User: What surface does this nanobody cover on its target, the antitoxin HicB from Chromatiales?

Target: MNVNCYIYQITWSPEDDAYLGRCVEFPALSWLASTPEEALLGIRQVIADVIADLEINAESIPEPVDKKHYCKAA

Starting nanobody: QVQLVESGGGLVQPGGRLRLSCAASGFTGRPLLTQWYRQSPGTERELVAAIFSSTGRTDYGDSVKGRFTISRDNAKTTVYLEMNSLKPEDTATYYCSASDLDGQYWGRGTQVTVSS

The two are predicted to dock like this:
């Protein structure tokens, strides 16, 4: 599963004094980091690990909602 | 109903050790990710550590790397945070959190105080 096809959002969180990485297709998951680059890498890794877990347990994996704009065909 | 119960907090001297436990029950699905966060009154929440359920991969906040270790038991029902070389700056309420695809759930917290 190509995690780069999902929609990631990196925002500053004043409440957390940190950058928050979120993923639209996995709304319950997030990652806090001190830089936006680290927040993006962190949430991507979270999604990758979660997908591996879902595959191990033969569970449905959320599909990317906008492959056309976020997924390089390959 | 989902319940997360933290335990193992307390008062400890600088340089000391504590082991926190997070016991999970009531999940209808299975958790995918368990995290420890900490927060002092009037401050913002800080990620301490994370462990992924199936892969067992771990990650840590920069301020605790090399001093704290997250782990889980063989039954995967309890997650631990081993805290070593504790500093006054580690004083906080420590919360465990577990996430599945539908939501993120939180415990009530356990207090850790590092003081002379």

Advisor: It covers a target helix bearing V46, D49, V50 and D53, the strand with W31 and L32, and nearby stretches around D16 and A28, a mix of greasy and acidic patches. Numbering runs sequentially along each chain, with no antibody scheme. All structures and binding effects here are computed, not measured. The reference is the best design so far, initially the starting nanobody.

User: Does binding get worse or better with L to I at position 32 of the binder?

Advisor: Most likely neither. In CDR1, leucine rests against the target's V50. Isoleucine, similarly sized and greasy, keeps that contact and also reaches D53, with no evident benefit.

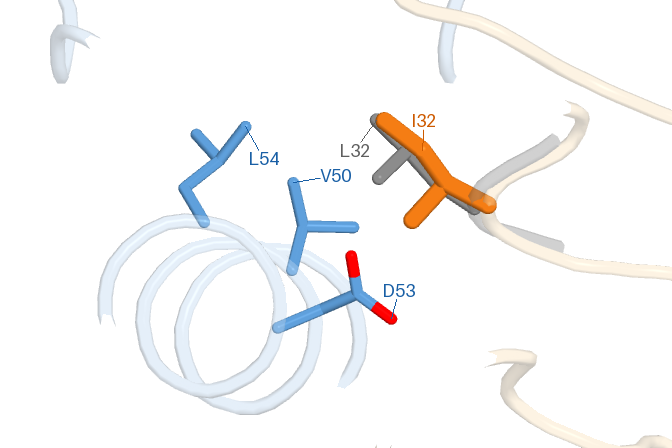
L to I at position 32 near the target's V50, D53 and L54, with the old side chain gray, the new one orange and target residues blue. These views use one predicted model apiece and draw its polar contacts as dashes; the text counts only contacts that most of the models share.

User: If the binder carried L to F at position 101, would binding get stronger?

Advisor: No, it is predicted to weaken. This CDR3 leucine lies against the target's F26. The phenylalanine mutant has no reliably modelled pose, so crowding by the larger ring is only a guess.

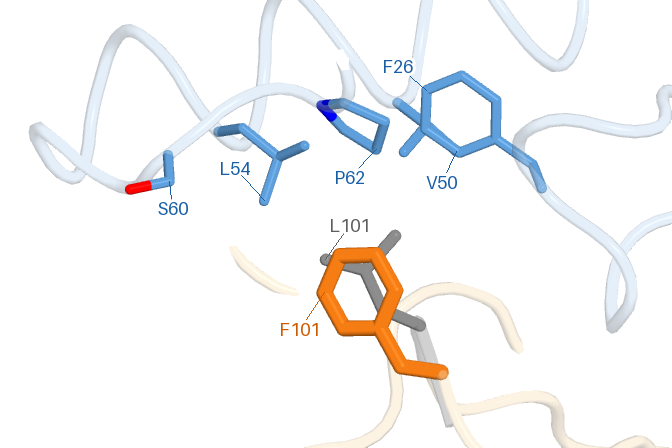
L to F at position 101, with the target's F26, V50 and L54.

User: Does T to Q at position 55 make it a weaker binder?

Advisor: No, predicted binding is about unchanged. The CDR2 threonine grazes the target's A52, while the longer glutamine reaches I56. The binder's S99 also gains a hydrogen bond to the backbone of target A28, but no advantage follows.

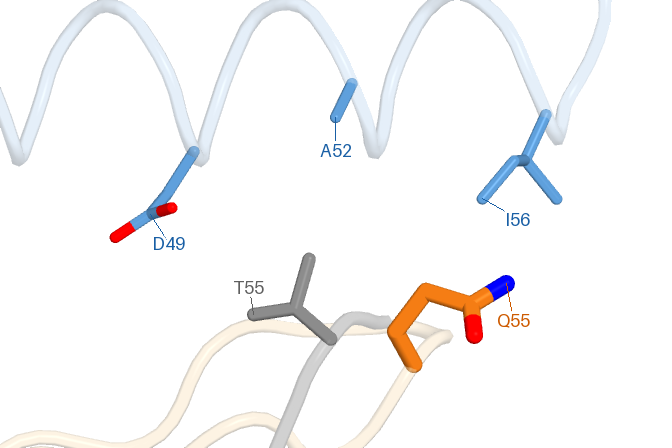
T to Q at position 55, with the target's D49, A52 and I56.

User: Would G to P at position 103 hurt binding?

Advisor: Yes, it's predicted to hurt. This CDR3 glycine only brushes the target's A28, and with proline the complex cannot be modelled confidently. Proline restricts the backbone and removes its amide hydrogen, which may disturb the loop.

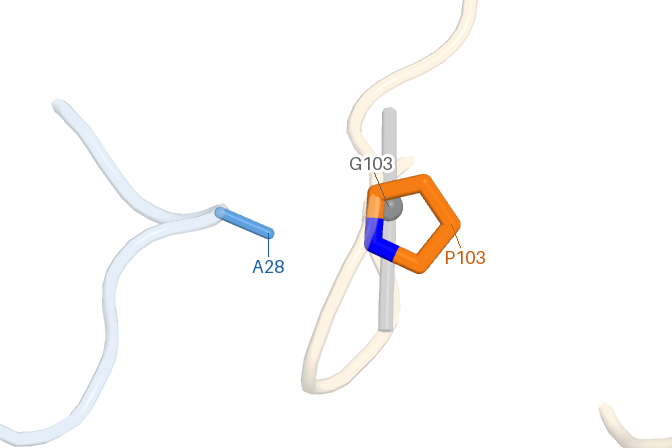
G to P at position 103, beside the target's A28.

User: Is binding worse or better with G to S at position 103?

Advisor: Most likely neither. Serine, like glycine, hardly meets the target's A28, so its hydroxyl seems to have little to do.

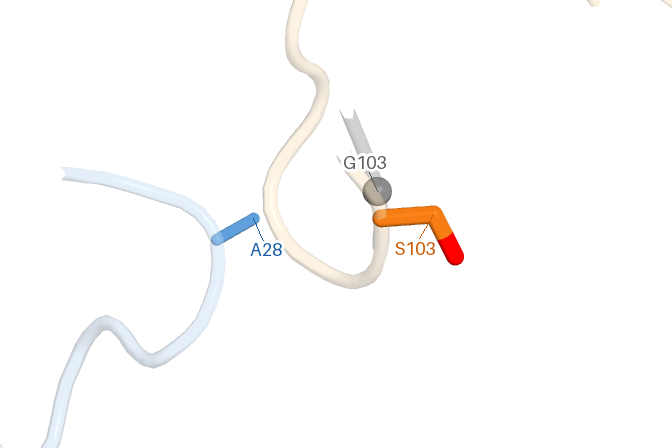
G to S at position 103, beside the target's A28.

User: With G to I at position 103, would binding get stronger?

Advisor: No, it should stay about the same. Even this bulky side chain only skims the target's A28, suggesting there is room but no pocket to fill. The bond from binder S99 to the A28 backbone appears here too.

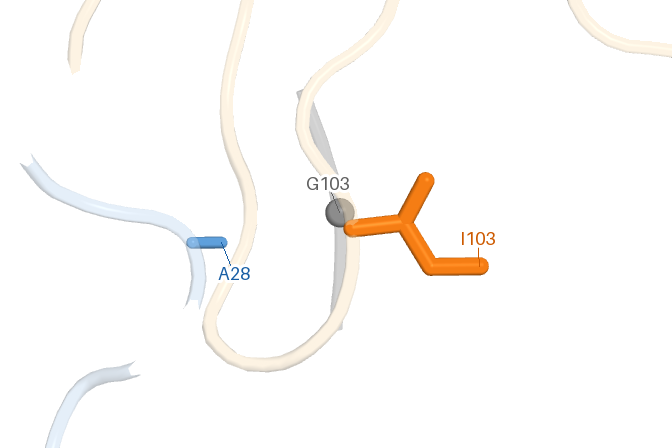
G to I at position 103, beside the target's A28.

User: Does F to Y at position 52 weaken binding?

Advisor: No, the prediction is essentially unchanged. Both rings lie against V46 and D49 on the target helix. This CDR2 site apparently accommodates the extra hydroxyl without gaining from it.

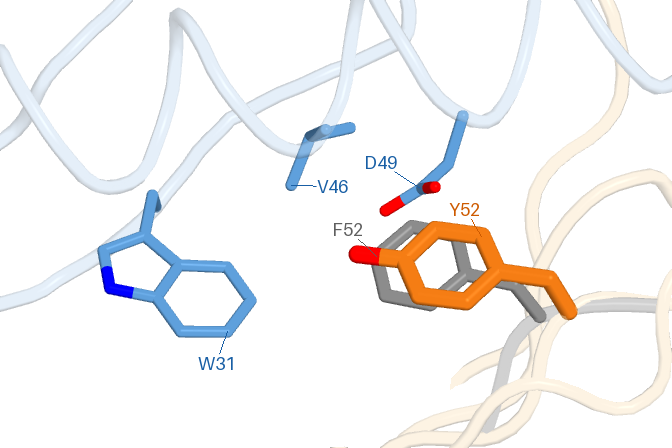
F to Y at position 52, with the target's W31, V46 and D49.

User: Would S to I at position 99 hurt?

Advisor: Yes, it's expected to. This CDR3 serine lightly touches the target's A28 and L29. Isoleucine is larger and lacks the hydroxyl that can bond to the target backbone. Either might matter, but the mutant's pose is too uncertain to tell.

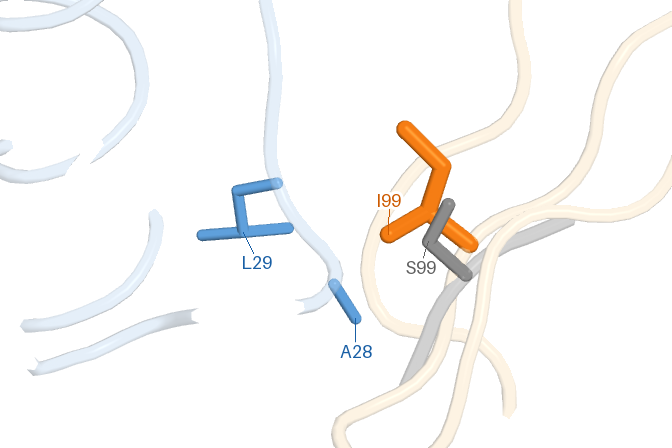
S to I at position 99, with the target's A28 and L29.

User: Does binding get worse or better with G to D at position 103?

Advisor: Most likely neither. Aspartate keeps the same marginal contact with the target's A28. With polar, greasy and charged side chains all tolerated, proline's problem here probably lies in the backbone.

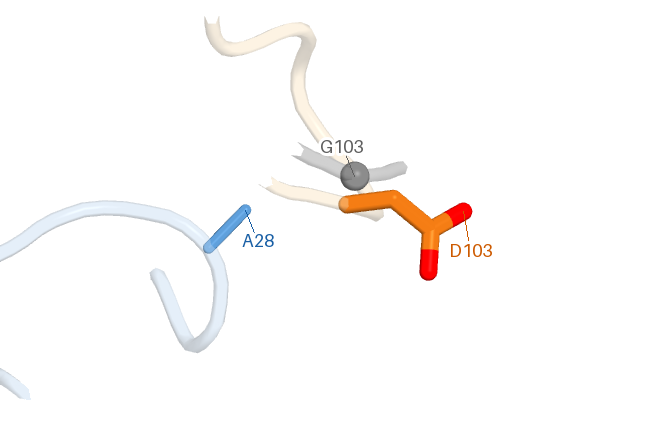
G to D at position 103, beside the target's A28.

User: If the binder carried S to P at position 99, would it bind more strongly?

Advisor: No, the prediction is weaker binding. Serine sits at the edge of the target's A28 and L29, and proline, like isoleucine, leaves no dependable pose. Both failures suggest that a small, polar residue suits this position.

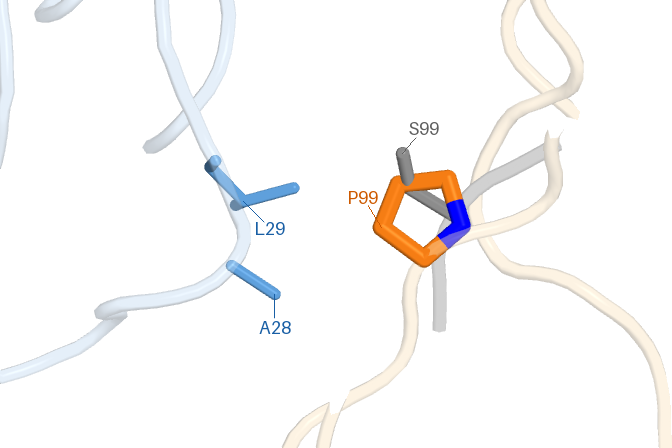
S to P at position 99, with the target's A28 and L29.

User: Does D to T at position 102 make it a weaker binder?

Advisor: No, computed binding holds about level. Both residues only graze the target's A28, so this CDR3 charge seems dispensable. The binder's S99 again bonds to the A28 backbone.

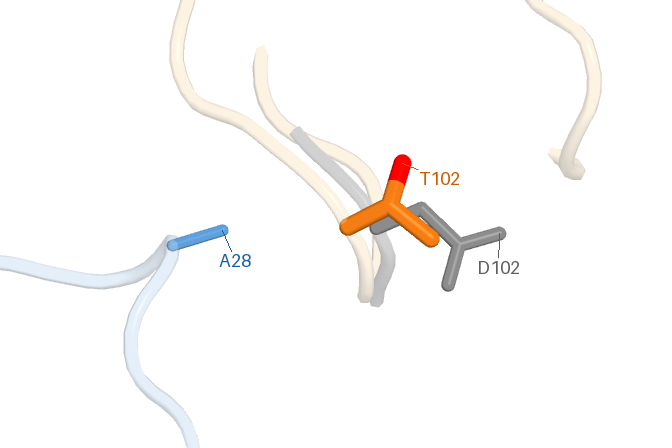
D to T at position 102, beside the target's A28.

User: Would S to G at position 54 hurt binding?

Advisor: No, it should actually help a great deal. The CDR2 serine lies against the target's D53 and I56, hydrogen bonding to D53 through both side chain and backbone. Glycine keeps only the backbone bond, and binder S99 gains its bond to target A28.

That S99 bond also appears in neutral mutants, so the contacts don't explain the gain. Perhaps glycine lets the loop settle against the helix with less strain. This mutant becomes the reference.

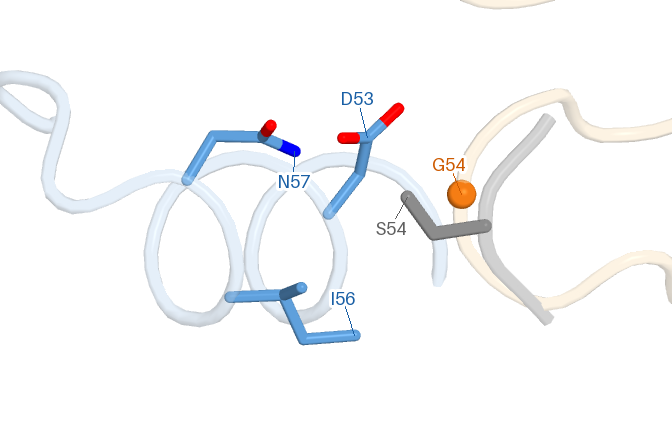
S to G at position 54, with the target's D53, I56 and N57.

User: On this reference, is binding worse or better with D to T at position 102?

Advisor: Most likely neither, as before. Threonine, like aspartate, scarcely reaches the target's A28. The binder's framework E44 loses contact with target A18, at no apparent cost.

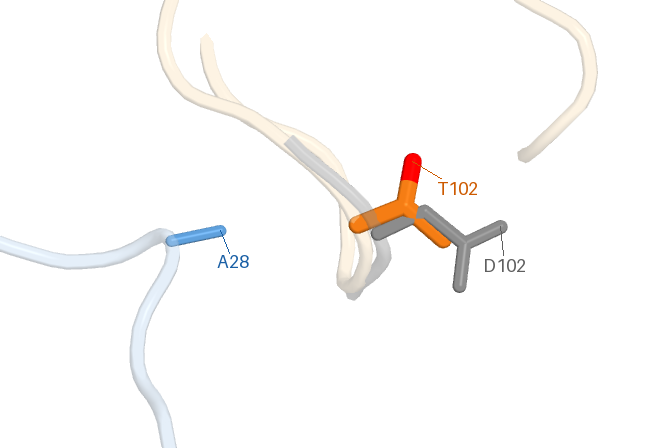
D to T at position 102, next to the target's A28.

User: Would G to S at position 29 strengthen binding?

Advisor: No, it should stay about the same. Neither residue at this CDR1 position makes lasting contact with the target, and the loop seems to accept a small side chain.

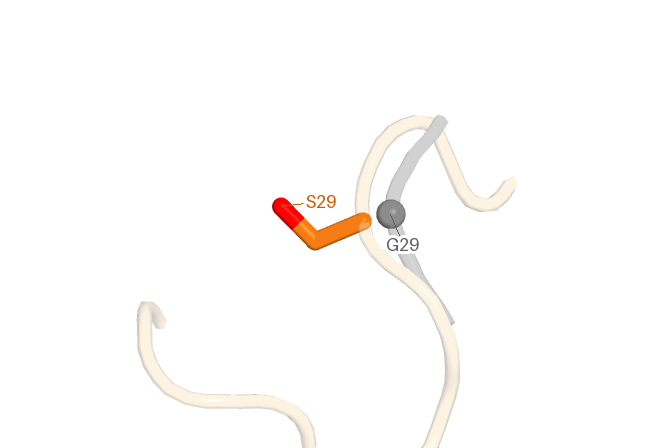
G to S at position 29, with no target residue close enough to show.

User: Does Q to E at position 104 weaken binding?

Advisor: No, little change is predicted. The CDR3 glutamine hydrogen bonds to the target's S30, whereas glutamate only brushes A28 and S30. Elsewhere, binder E44 trades target A18 and its bond to S34 for contact with D16, binder T55 meets target D49, and binder L33 leaves target V46. These shifts may offset one another.

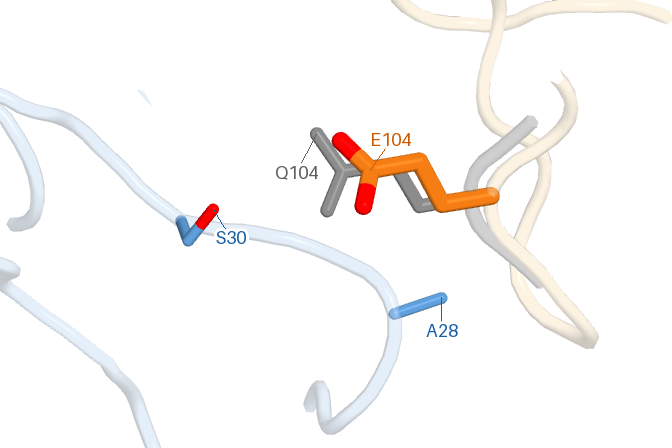
Q to E at position 104, with the target's A28 and S30.

User: Would A to P at position 50 hurt?

Advisor: Yes, it's predicted to hurt. Both residues at the base of CDR2 rest on the target's W31, and the only contact lost is binder E44 with target A18, which also goes in neutral mutants. A plausible cause is that proline disrupts the strand's backbone hydrogen bonding.

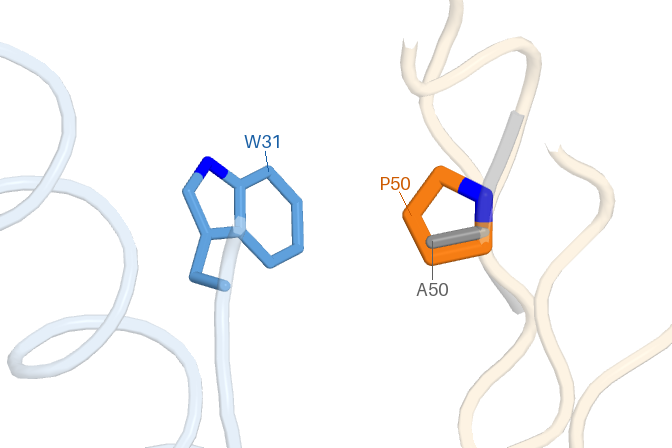
A to P at position 50, against the target's W31.

User: With glycine now at 54, is binding worse or better with L to I at position 32?

Advisor: Much worse, most likely. Isoleucine still contacts the target's V50, and binder S53 gains a hydrogen bond to target D53. But binder E44 loses target A18 and its bond to S34, and binder R45 loses its backbone pairing with target D16.

Isoleucine branches closer to the backbone, which might shift the binder and loosen that distant edge. The same replacement is neutral in the starting design, so its effect appears to depend on context.

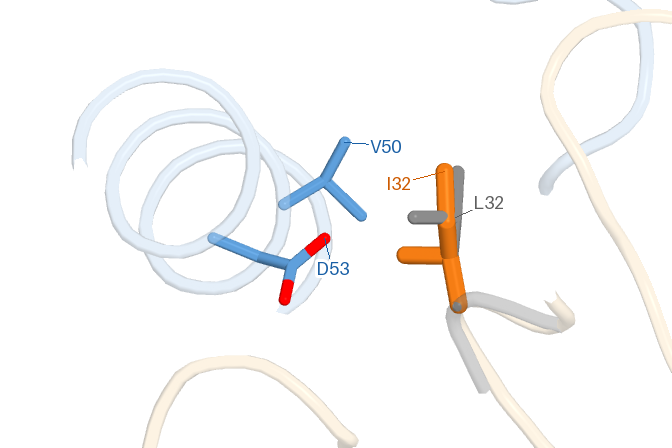
L to I at position 32, with the target's V50 and D53.

User: If the binder carried P to I at position 31, would binding get stronger?

Advisor: Yes, it is predicted to get much stronger. Neither residue touches the target consistently, and binder E44 merely loses target A18, so the contacts offer no explanation. Releasing proline's constraint may help CDR1 position the neighboring R30 and L32. This mutant becomes the reference.

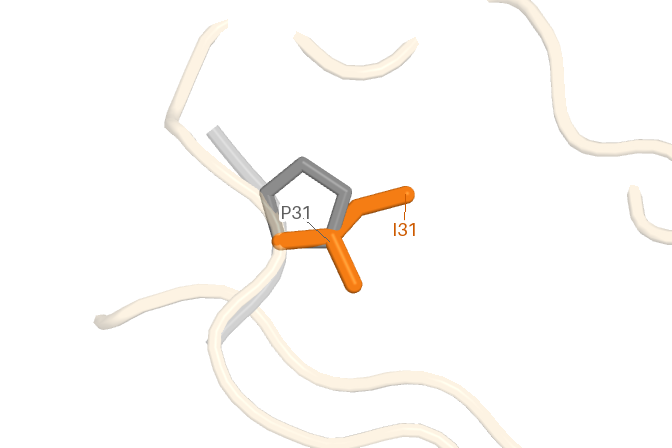
P to I at position 31, with no target residue close enough to show.

User: Does F to V at position 52 make it a weaker binder?

Advisor: Yes, weaker in the prediction. Phenylalanine covers the target's V46 and D49, while valine loses V46 and lies against the acidic D49 and D53. Binder T55 also trades its hydrogen bond to target D49 for contact with A52. Since tyrosine is tolerated in the starting design, a ring large enough to reach V46 probably matters.

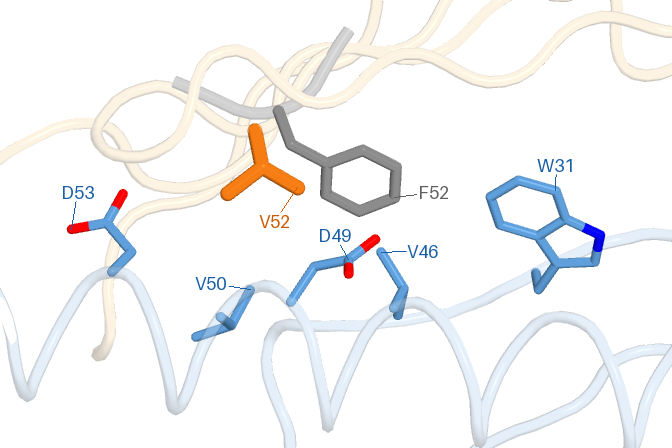
F to V at position 52, with the target's W31, V46, D49, V50 and D53.

User: Which design comes out best, and what does this target want from a binder?

Advisor: The best carries S to G at position 54 and P to I at position 31. Its modelled interface is confident, and its predicted binding is far better than the start's.

Final nanobody: QVQLVESGGGLVQPGGRLRLSCAASGFTGRILLTQWYRQSPGTERELVAAIFSGTGRTDYGDSVKGRFTISRDNAKTTVYLEMNSLKPEDTATYYCSASDLDGQYWGRGTQVTVSS

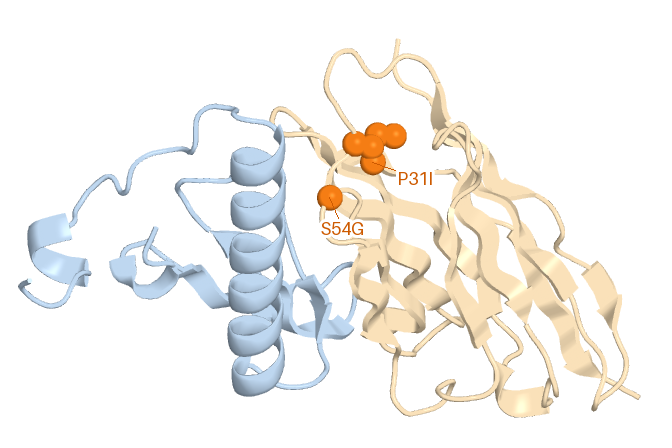
The final complex, with the target pale blue, the binder pale orange and the changed side chains as orange spheres.

The predictions favor greasy side chains on the target's hydrophobic patches: binder L32 on V50, L33 on L29 and V46, an aromatic at 52 on V46, and L47 and A50 on W31. Arginines meet the acids, with binder R30 pairing with D53 and E59, R57 with D49, and R45 with D16, although no mutant tests these. Binder Q35, Y37 and S99 hydrogen bond to the target's backbone.

They also favor glycine at binder position 54, isoleucine over proline at 31, and serine at 99, while 29, 55, 102 and 104 tolerate the replacements tried. They argue against proline at 50, 99 or 103, isoleucine at 99, phenylalanine at 101, valine at 52, and isoleucine at 32 once 54 is glycine.